# A minibinder against an Actinomycetes HEAT repeat protein

The target is a HEAT repeat protein from Actinomycetes, possibly a single domain of it.

Target sequence: MPEGEEPELAGVLATQLGRGERETRLSLSRALIALGEVIMPTLRAAMTDLDPRVRQHAIATERLSRDPDAGFEFAIEEAKRIVALGTTGQEG

Starting binder: SLAEELEKLEREAKEVDRKIFDFAQVIIANGSNDPDESISLLRRLAELLRENEKIYRKIEKVIAEM

All structures and changes in binding described here are computed predictions, not measurements.

## Along the binder's two helices

The first step, I28L/N52E, ranks worse than the starting design. On binder helix 1, I28 lies against target S27, R30 and A31, and leucine keeps R30 and A31 but loses S27. On helix 2, N52 hydrogen-bonds to target Q16, which glutamate only grazes. Either loss could be responsible.

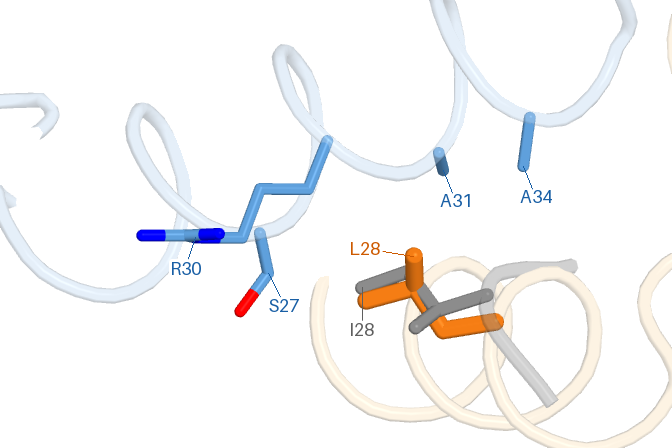
I28L beside target S27, R30, A31 and A34, with the old side chain gray, the new one orange and target residues blue. Each close-up shows one of several predicted models, with close polar atoms joined by dashes; the text counts only contacts that most of the models share.

Q25H/S32I/R43A is predicted to be harmless, though no improvement, so the starting design stays. Histidine preserves the hydrogen bond from Q25 to target S27. Isoleucine gives up the bonds S32 makes to the backbone of target A34, suggesting that these are dispensable. Position 43 hardly reaches the target with either side chain.

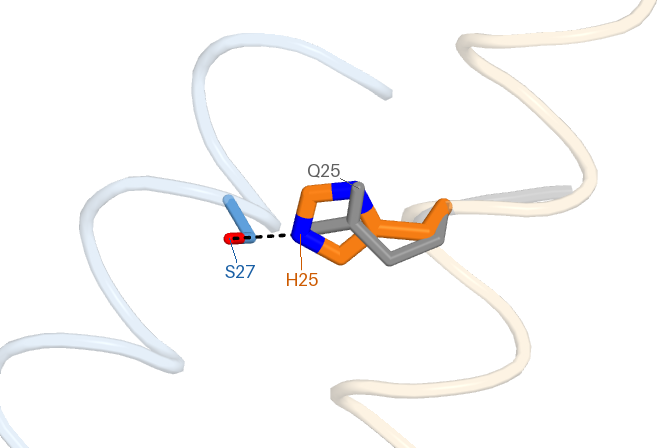
Q25H next to target S27.

With D36S/Y56E, the ranking is essentially unchanged and neither replacement is kept. Position 36 has no lasting contact before or after. Y56, toward the end of helix 2, rests on R19 in a target loop; glutamate still lies against it and adds a salt bridge. An exposed charge pair competes with water, which may be why no gain appears.

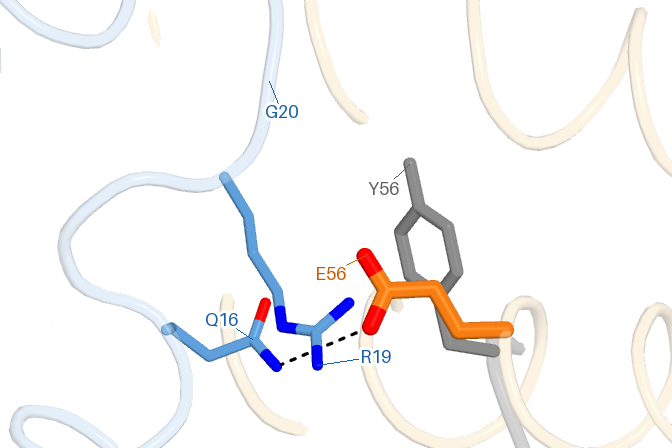
Y56E with target Q16, R19 and G20.

Q25Y/I28V/L42R ranks far worse. The variant cannot be placed reliably on the target, so its contacts are unknown. It alters the hydrogen-bonding Q25, shortens I28, and puts a charge where L42 sits among target L9, L35, V38 and I39. Burying arginine in that hydrophobic patch is a plausible cause, though this step cannot single it out.

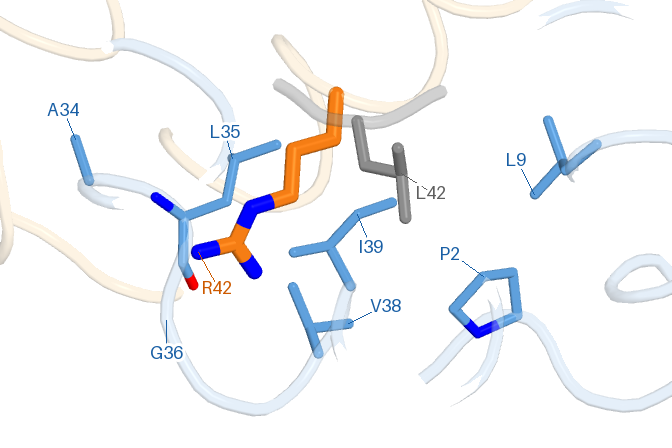
L42R, laid onto the earlier design's pose, among target P2, L9, A34, L35, G36, V38 and I39.

## Around the turn and the target's L35

G31V/S38I/I39P is predicted to be helpful and becomes the best design so far. At the end of helix 1, glycine scarcely meets target A34, whereas valine covers A34 and L35. Early in helix 2, isoleucine turns serine's glancing contact with target V38 into real packing. Proline, often comfortable in a helix's first turn, moves the contact at 39 from target M1 to P2. The added nonpolar surface probably outweighs L42's loss of target V38 and I39, but the replacements share the credit.

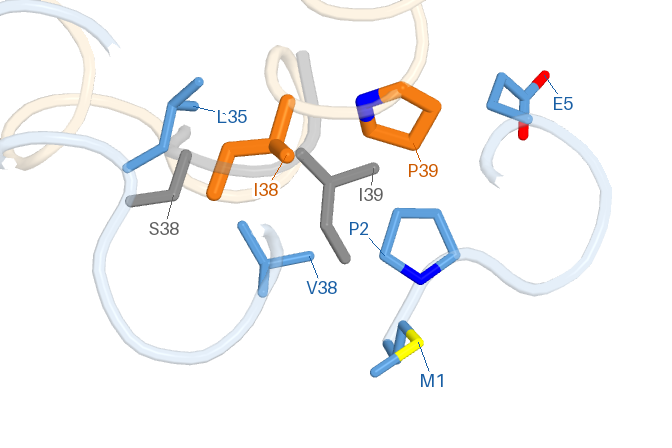
I39P and S38I with target M1, P2, E5, L35 and V38.

The next step, V31I/L42V, ranks level with the best design so far and is set aside. Isoleucine at 31 holds target A34 but loses L35, while the shorter valine at 42 holds L35 but loses L9. The patch seems to tolerate some exchange among aliphatic side chains.

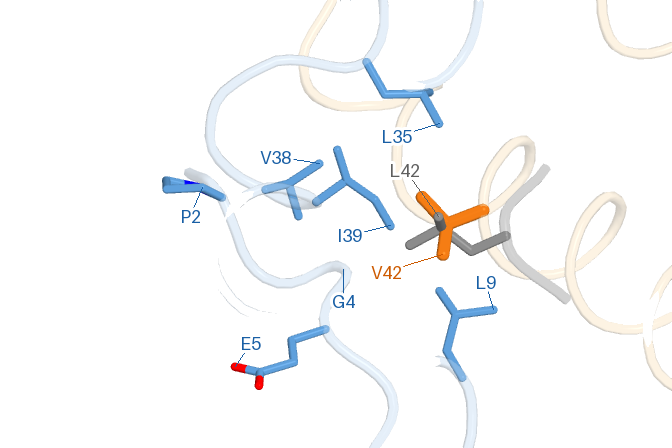
L42V among target P2, G4, E5, L9, L35, V38 and I39.

Q25D/E53N/Y56F also makes no appreciable difference and is not kept. Aspartate drops the hydrogen bond to target S27. Asparagine stays against target Q16 but lacks E53's bond to T15, and phenylalanine only brushes R19. None of these contacts looks essential in this design.

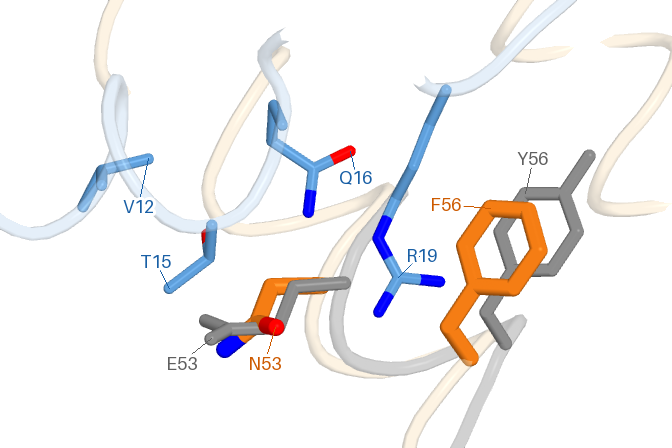
E53N and Y56F facing target V12, T15, Q16 and R19.

S32R/L42I ranks better, and both replacements are carried forward. Position 32 has no persistent contact here as serine or arginine. Isoleucine at 42 keeps target L9 and L35 and regains V38, while binder I38 now packs against L35. A closer hydrophobic fit is the visible explanation, although the arginine could contribute through its charge or by stabilizing the binder.

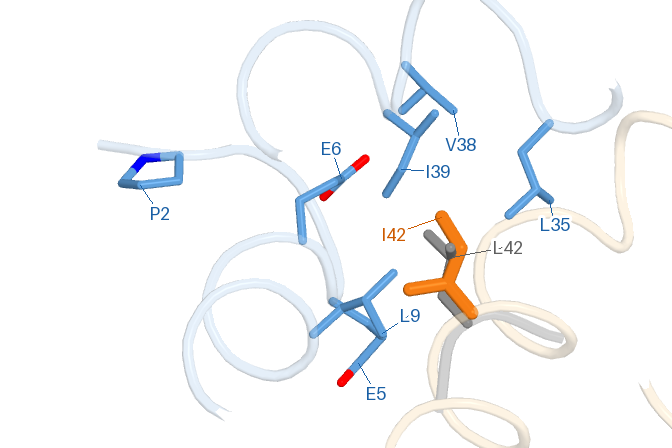
L42I with target P2, E5, E6, L9, L35, V38 and I39.

## Helix 2 against the target's V12, Q16 and R19

L49A/Y56E is predicted to be very harmful. L49 lies on target V12 and Q16; alanine still touches both, and its backbone hydrogen-bonds to Q16. E56 pairs with target R19, but the salt bridges from binder E60 to R19 and binder R50 to target E8 disappear. Since Y56E was tolerated earlier, suspicion falls on removing most of leucine's nonpolar bulk.

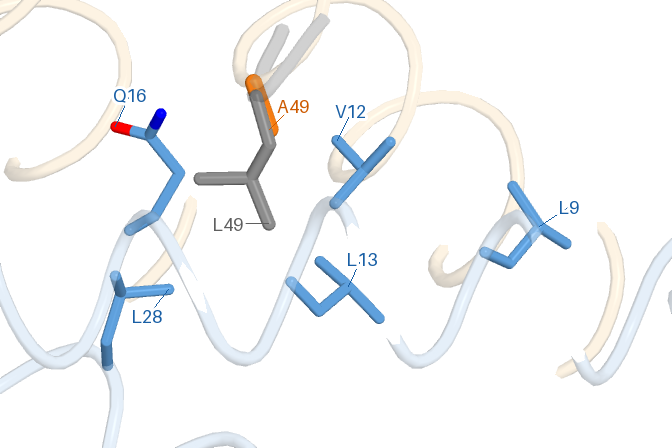
L49A beside target L9, V12, L13, Q16 and L28.

I27L/L49T likewise ranks far below the best design so far. Leucine at 27 meets target A31 and L35 just as isoleucine does, and threonine still meets V12 and Q16. Nearby, however, binder E53 loses target T15 and Q16, and I38 loses L35. The small, polar, branched threonine may be a poor substitute for leucine on a helix face, though I27L cannot be excluded.

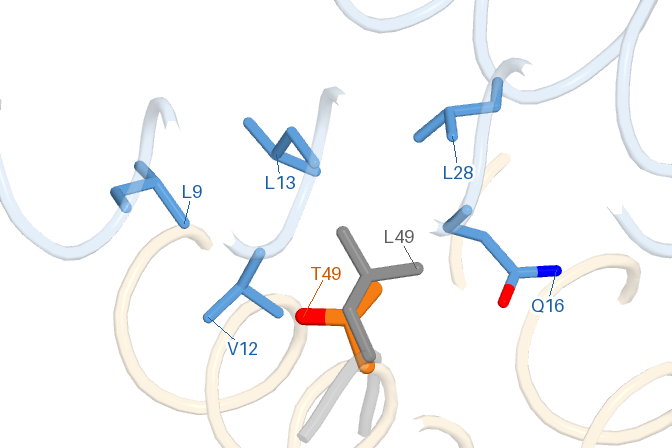
L49T beside target L9, V12, L13, Q16 and L28.

For I38Y/E53D/Y56E, the prediction is harmful. Tyrosine keeps the contact with target L35, and E56 bonds to both Q16 and R19. Aspartate, one carbon shorter than E53, loses the hydrogen bond to target T15 and most of the packing there and on Q16. E53N lost that bond without penalty, so the lost packing or tyrosine's bulk is a likelier cause.

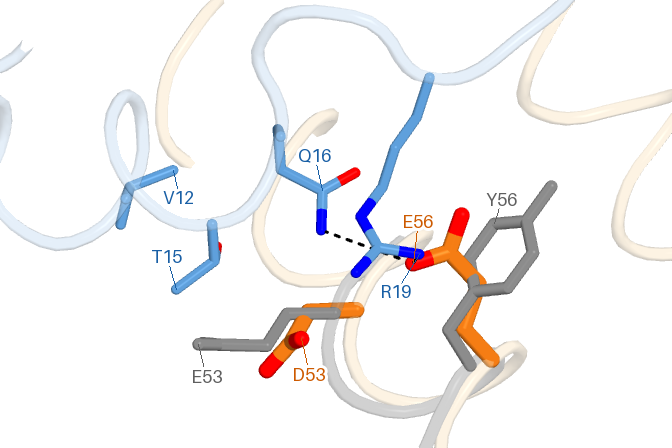
E53D and Y56E with target V12, T15, Q16 and R19.

F21L/L49D ranks far worse, and the binder shifts on the target. On helix 1, F21 spans target E23, T24 and S27, and leucine misses S27. Aspartate at 49 trades packing on V12 and Q16 for hydrogen bonds to T15 and Q16, while binder I27 and I38 both leave target L35. The new polar bonds apparently do not repay the lost hydrophobic contact.

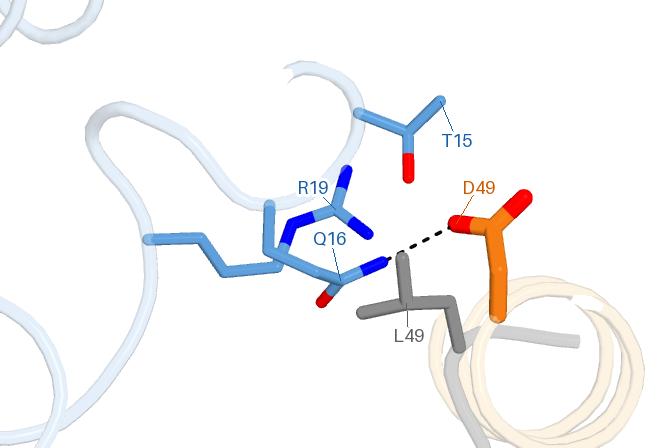
L49D, with the old binder laid onto the new pose, near target T15, Q16 and R19.

## The face along the target's E21 to A31

I28Q/L45D is predicted to be strongly harmful, and no dependable model of the complex emerges. Beforehand, I28 covers target R30 and A31, and L45 on helix 2 meets target L9 and L28. Both replacements put polar groups into nonpolar contacts. Stripping water from them, particularly from aspartate, would be expected to be costly.

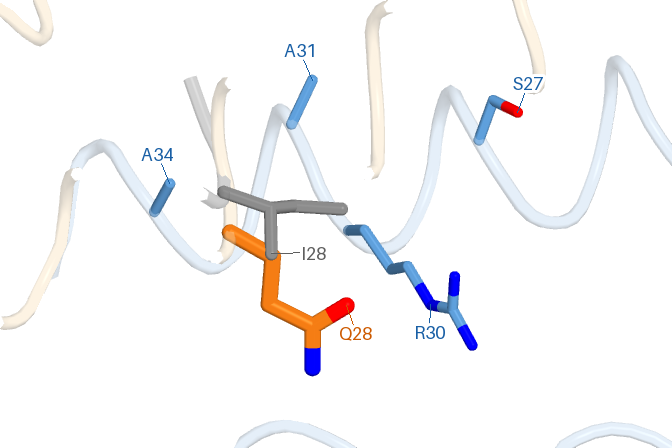
I28Q with target S27, R30, A31 and A34.

D17N/R50K ranks much worse. D17 on helix 1 hydrogen-bonds to target T24 and the backbone of loop residue E21, while R50 pairs with target E8 and rests on V12. Neither new side chain holds a contact, and binder Q25 loses its bond to S27. These replacements look conservative, but asparagine lacks aspartate's charge and lysine lacks arginine's broad hydrogen-bonding group. Either difference could matter.

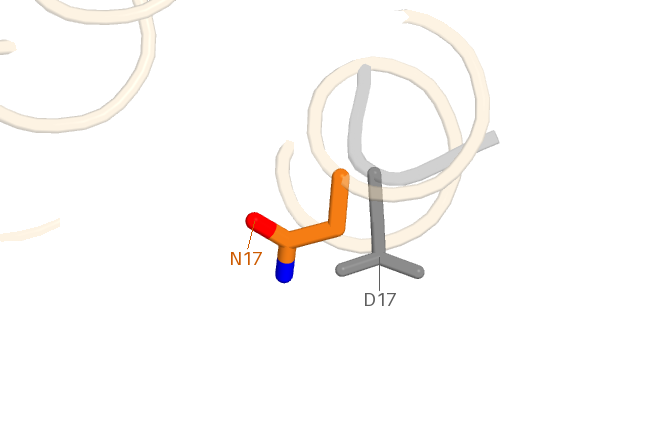
D17N, with the old binder laid onto the new pose and no target residue near enough to draw.

The step A24L/E53D/E65R ranks worse. A24 in helix 1 touches only target S27, and leucine extends to L28 and A31, but binder L45 loses target L28 and I38 loses L35. D53 again falls short of target T15 and Q16, and position 65 stays clear of the interface. E53D has now appeared in both this decline and an earlier one, which makes it a suspect without proving it.

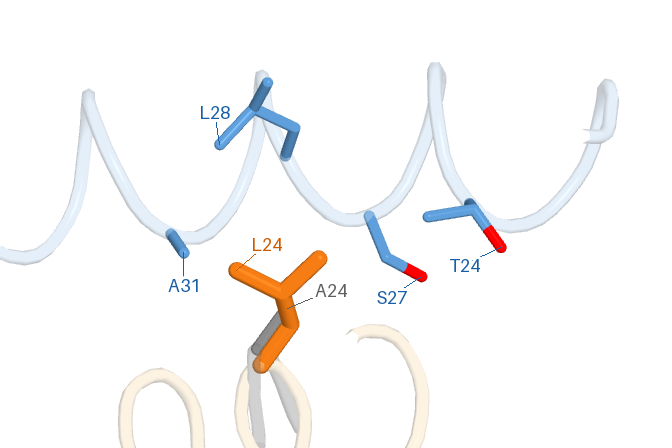
A24L among target T24, S27, L28 and A31.

E47Q/Y56E is predicted to be harmless, leaving the best design so far in place. Position 47 does not engage the target in either form. E56 bonds to target Q16 and R19, but binder E60 gives up its own salt bridge to R19, so one pairing may simply substitute for another.

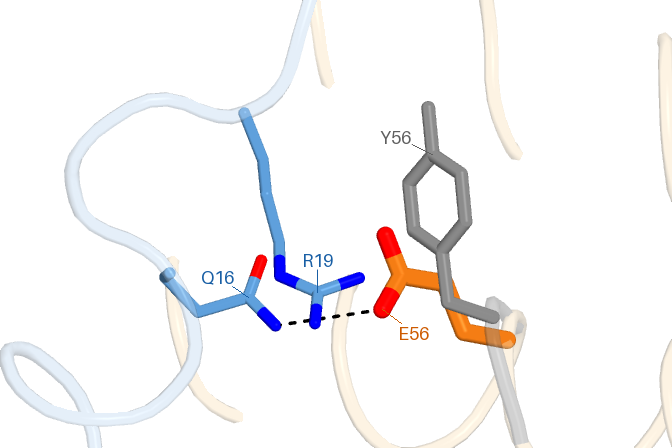
Y56E with target Q16 and R19.

A24L/A46R ranks better and becomes the best design so far. L24 packs on target S27 and L28. On helix 2, arginine exchanges alanine's contact with target L9 for a salt bridge to E8 and packing on V12, using both its charged tip and its nonpolar stem. The binder repositions: I27 moves from target A31 and L35 to L9, I38 moves from L35 to E5, and I28 regains S27. A24L ranked worse with different partners, so the gain may come from the arginine or from the pair together.

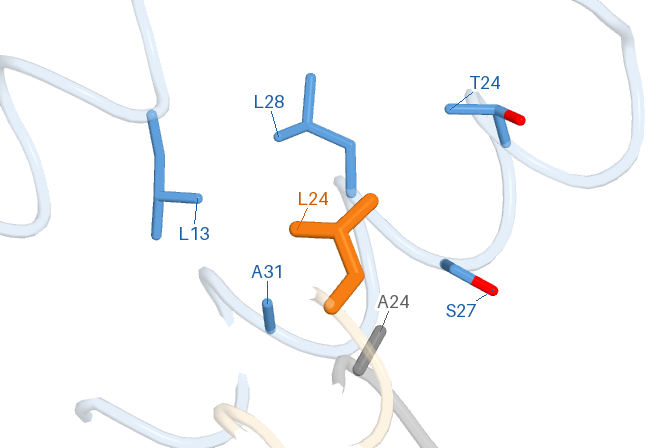
A24L among target L13, T24, S27, L28 and A31.

## Helix 2 near the target's N-terminal helix

E37K/S40A leaves the ranking about where it is and is not adopted. Both positions lie near the start of helix 2, and neither maintains a target contact before or after, which fits the lack of effect even with a charge reversal.

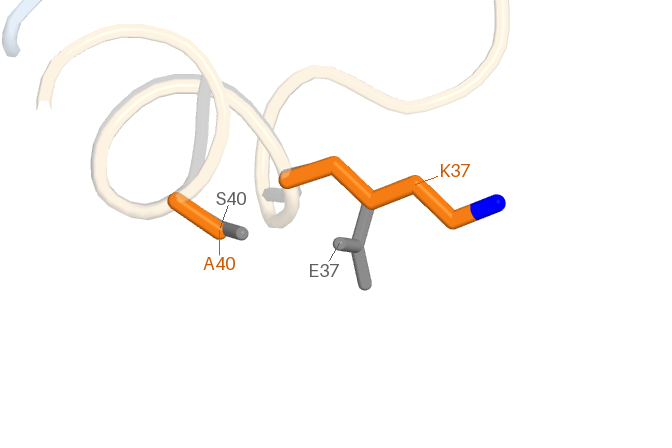
E37K and S40A, with no target residue close enough to show.

I42F/L49Y is predicted to do substantial harm. I42 now lies on target E8 and L9, and phenylalanine takes L9 and V12 instead. Tyrosine at 49 keeps Q16 and adds V12. Meanwhile, binder I27 loses target L9, and I38 slips from E5 and E6 toward M1. The rings may be too bulky to let the neighboring side chains seat, though their separate effects are unknown.

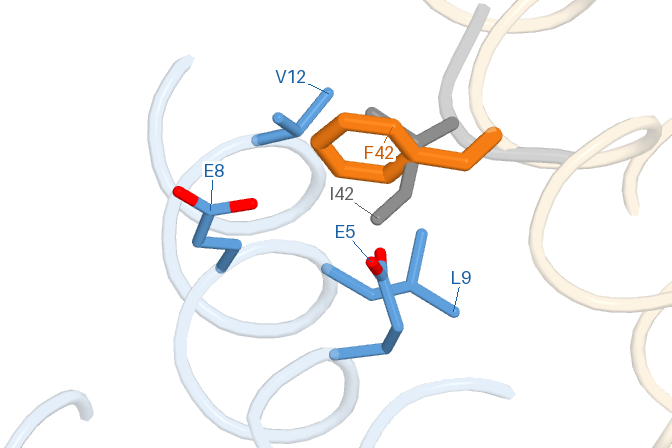
I42F with target E5, E8, L9 and V12.

## What the target wants from a binder

The best design overall carries A24L/G31V/S32R/S38I/I39P/L42I/A46R. It ranks far better than the start, and its interface is predicted with confidence.

Final binder: SLAEELEKLEREAKEVDRKIFDFLQVIIANVRNDPDEIPSLIRRLRELLRENEKIYRKIEKVIAEM

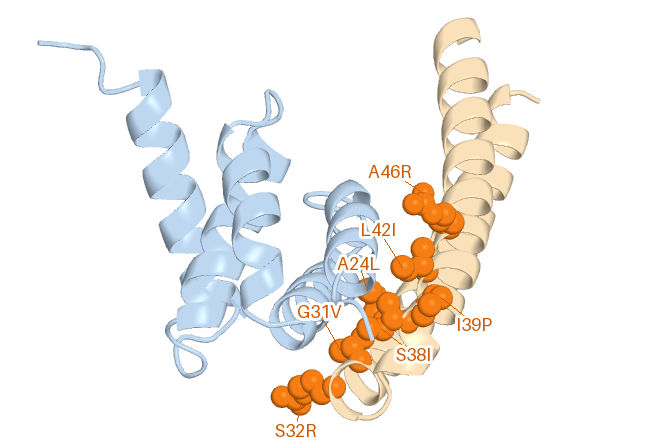
The final complex, with the target pale blue, the binder pale orange and side chains that differ from the start as orange spheres.

The predictions favor a largely aliphatic face spread across both binder helices. On helix 1, L24 meets target S27 and L28, I27 meets L9, I28 covers S27, R30 and A31, and V31 covers A34 and L35. The aromatic F21 lies over target E23, T24 and S27. On helix 2, I38 and I42 flank target L9, P39 rests on E5, L45 meets V12 and L13, and L49 lies on Q16.

Around that face, the predictions favor well-placed charged groups: binder D17 at the target's E21 backbone and T24, R46 paired with target E8, and E53 paired with target R19. Binder R50 is worth retaining too, since its only replacement came in a large decline, although it has no steady contact in the final model.

Leucine is the safest choice at 49, where every variant with a smaller, charged or aromatic residue ranks far worse. Position 42 accepts leucine, valine or isoleucine, while variants with arginine or phenylalanine fare badly. The predictions also argue against replacing I28, putting a charge at 45 or using aspartate at 53. All these replacements came with others, so the individual blame is inferred. Binder positions 36, 37, 40, 43 and 47 appear permissive, and extra polar bonds from position 56 bring no predicted gain.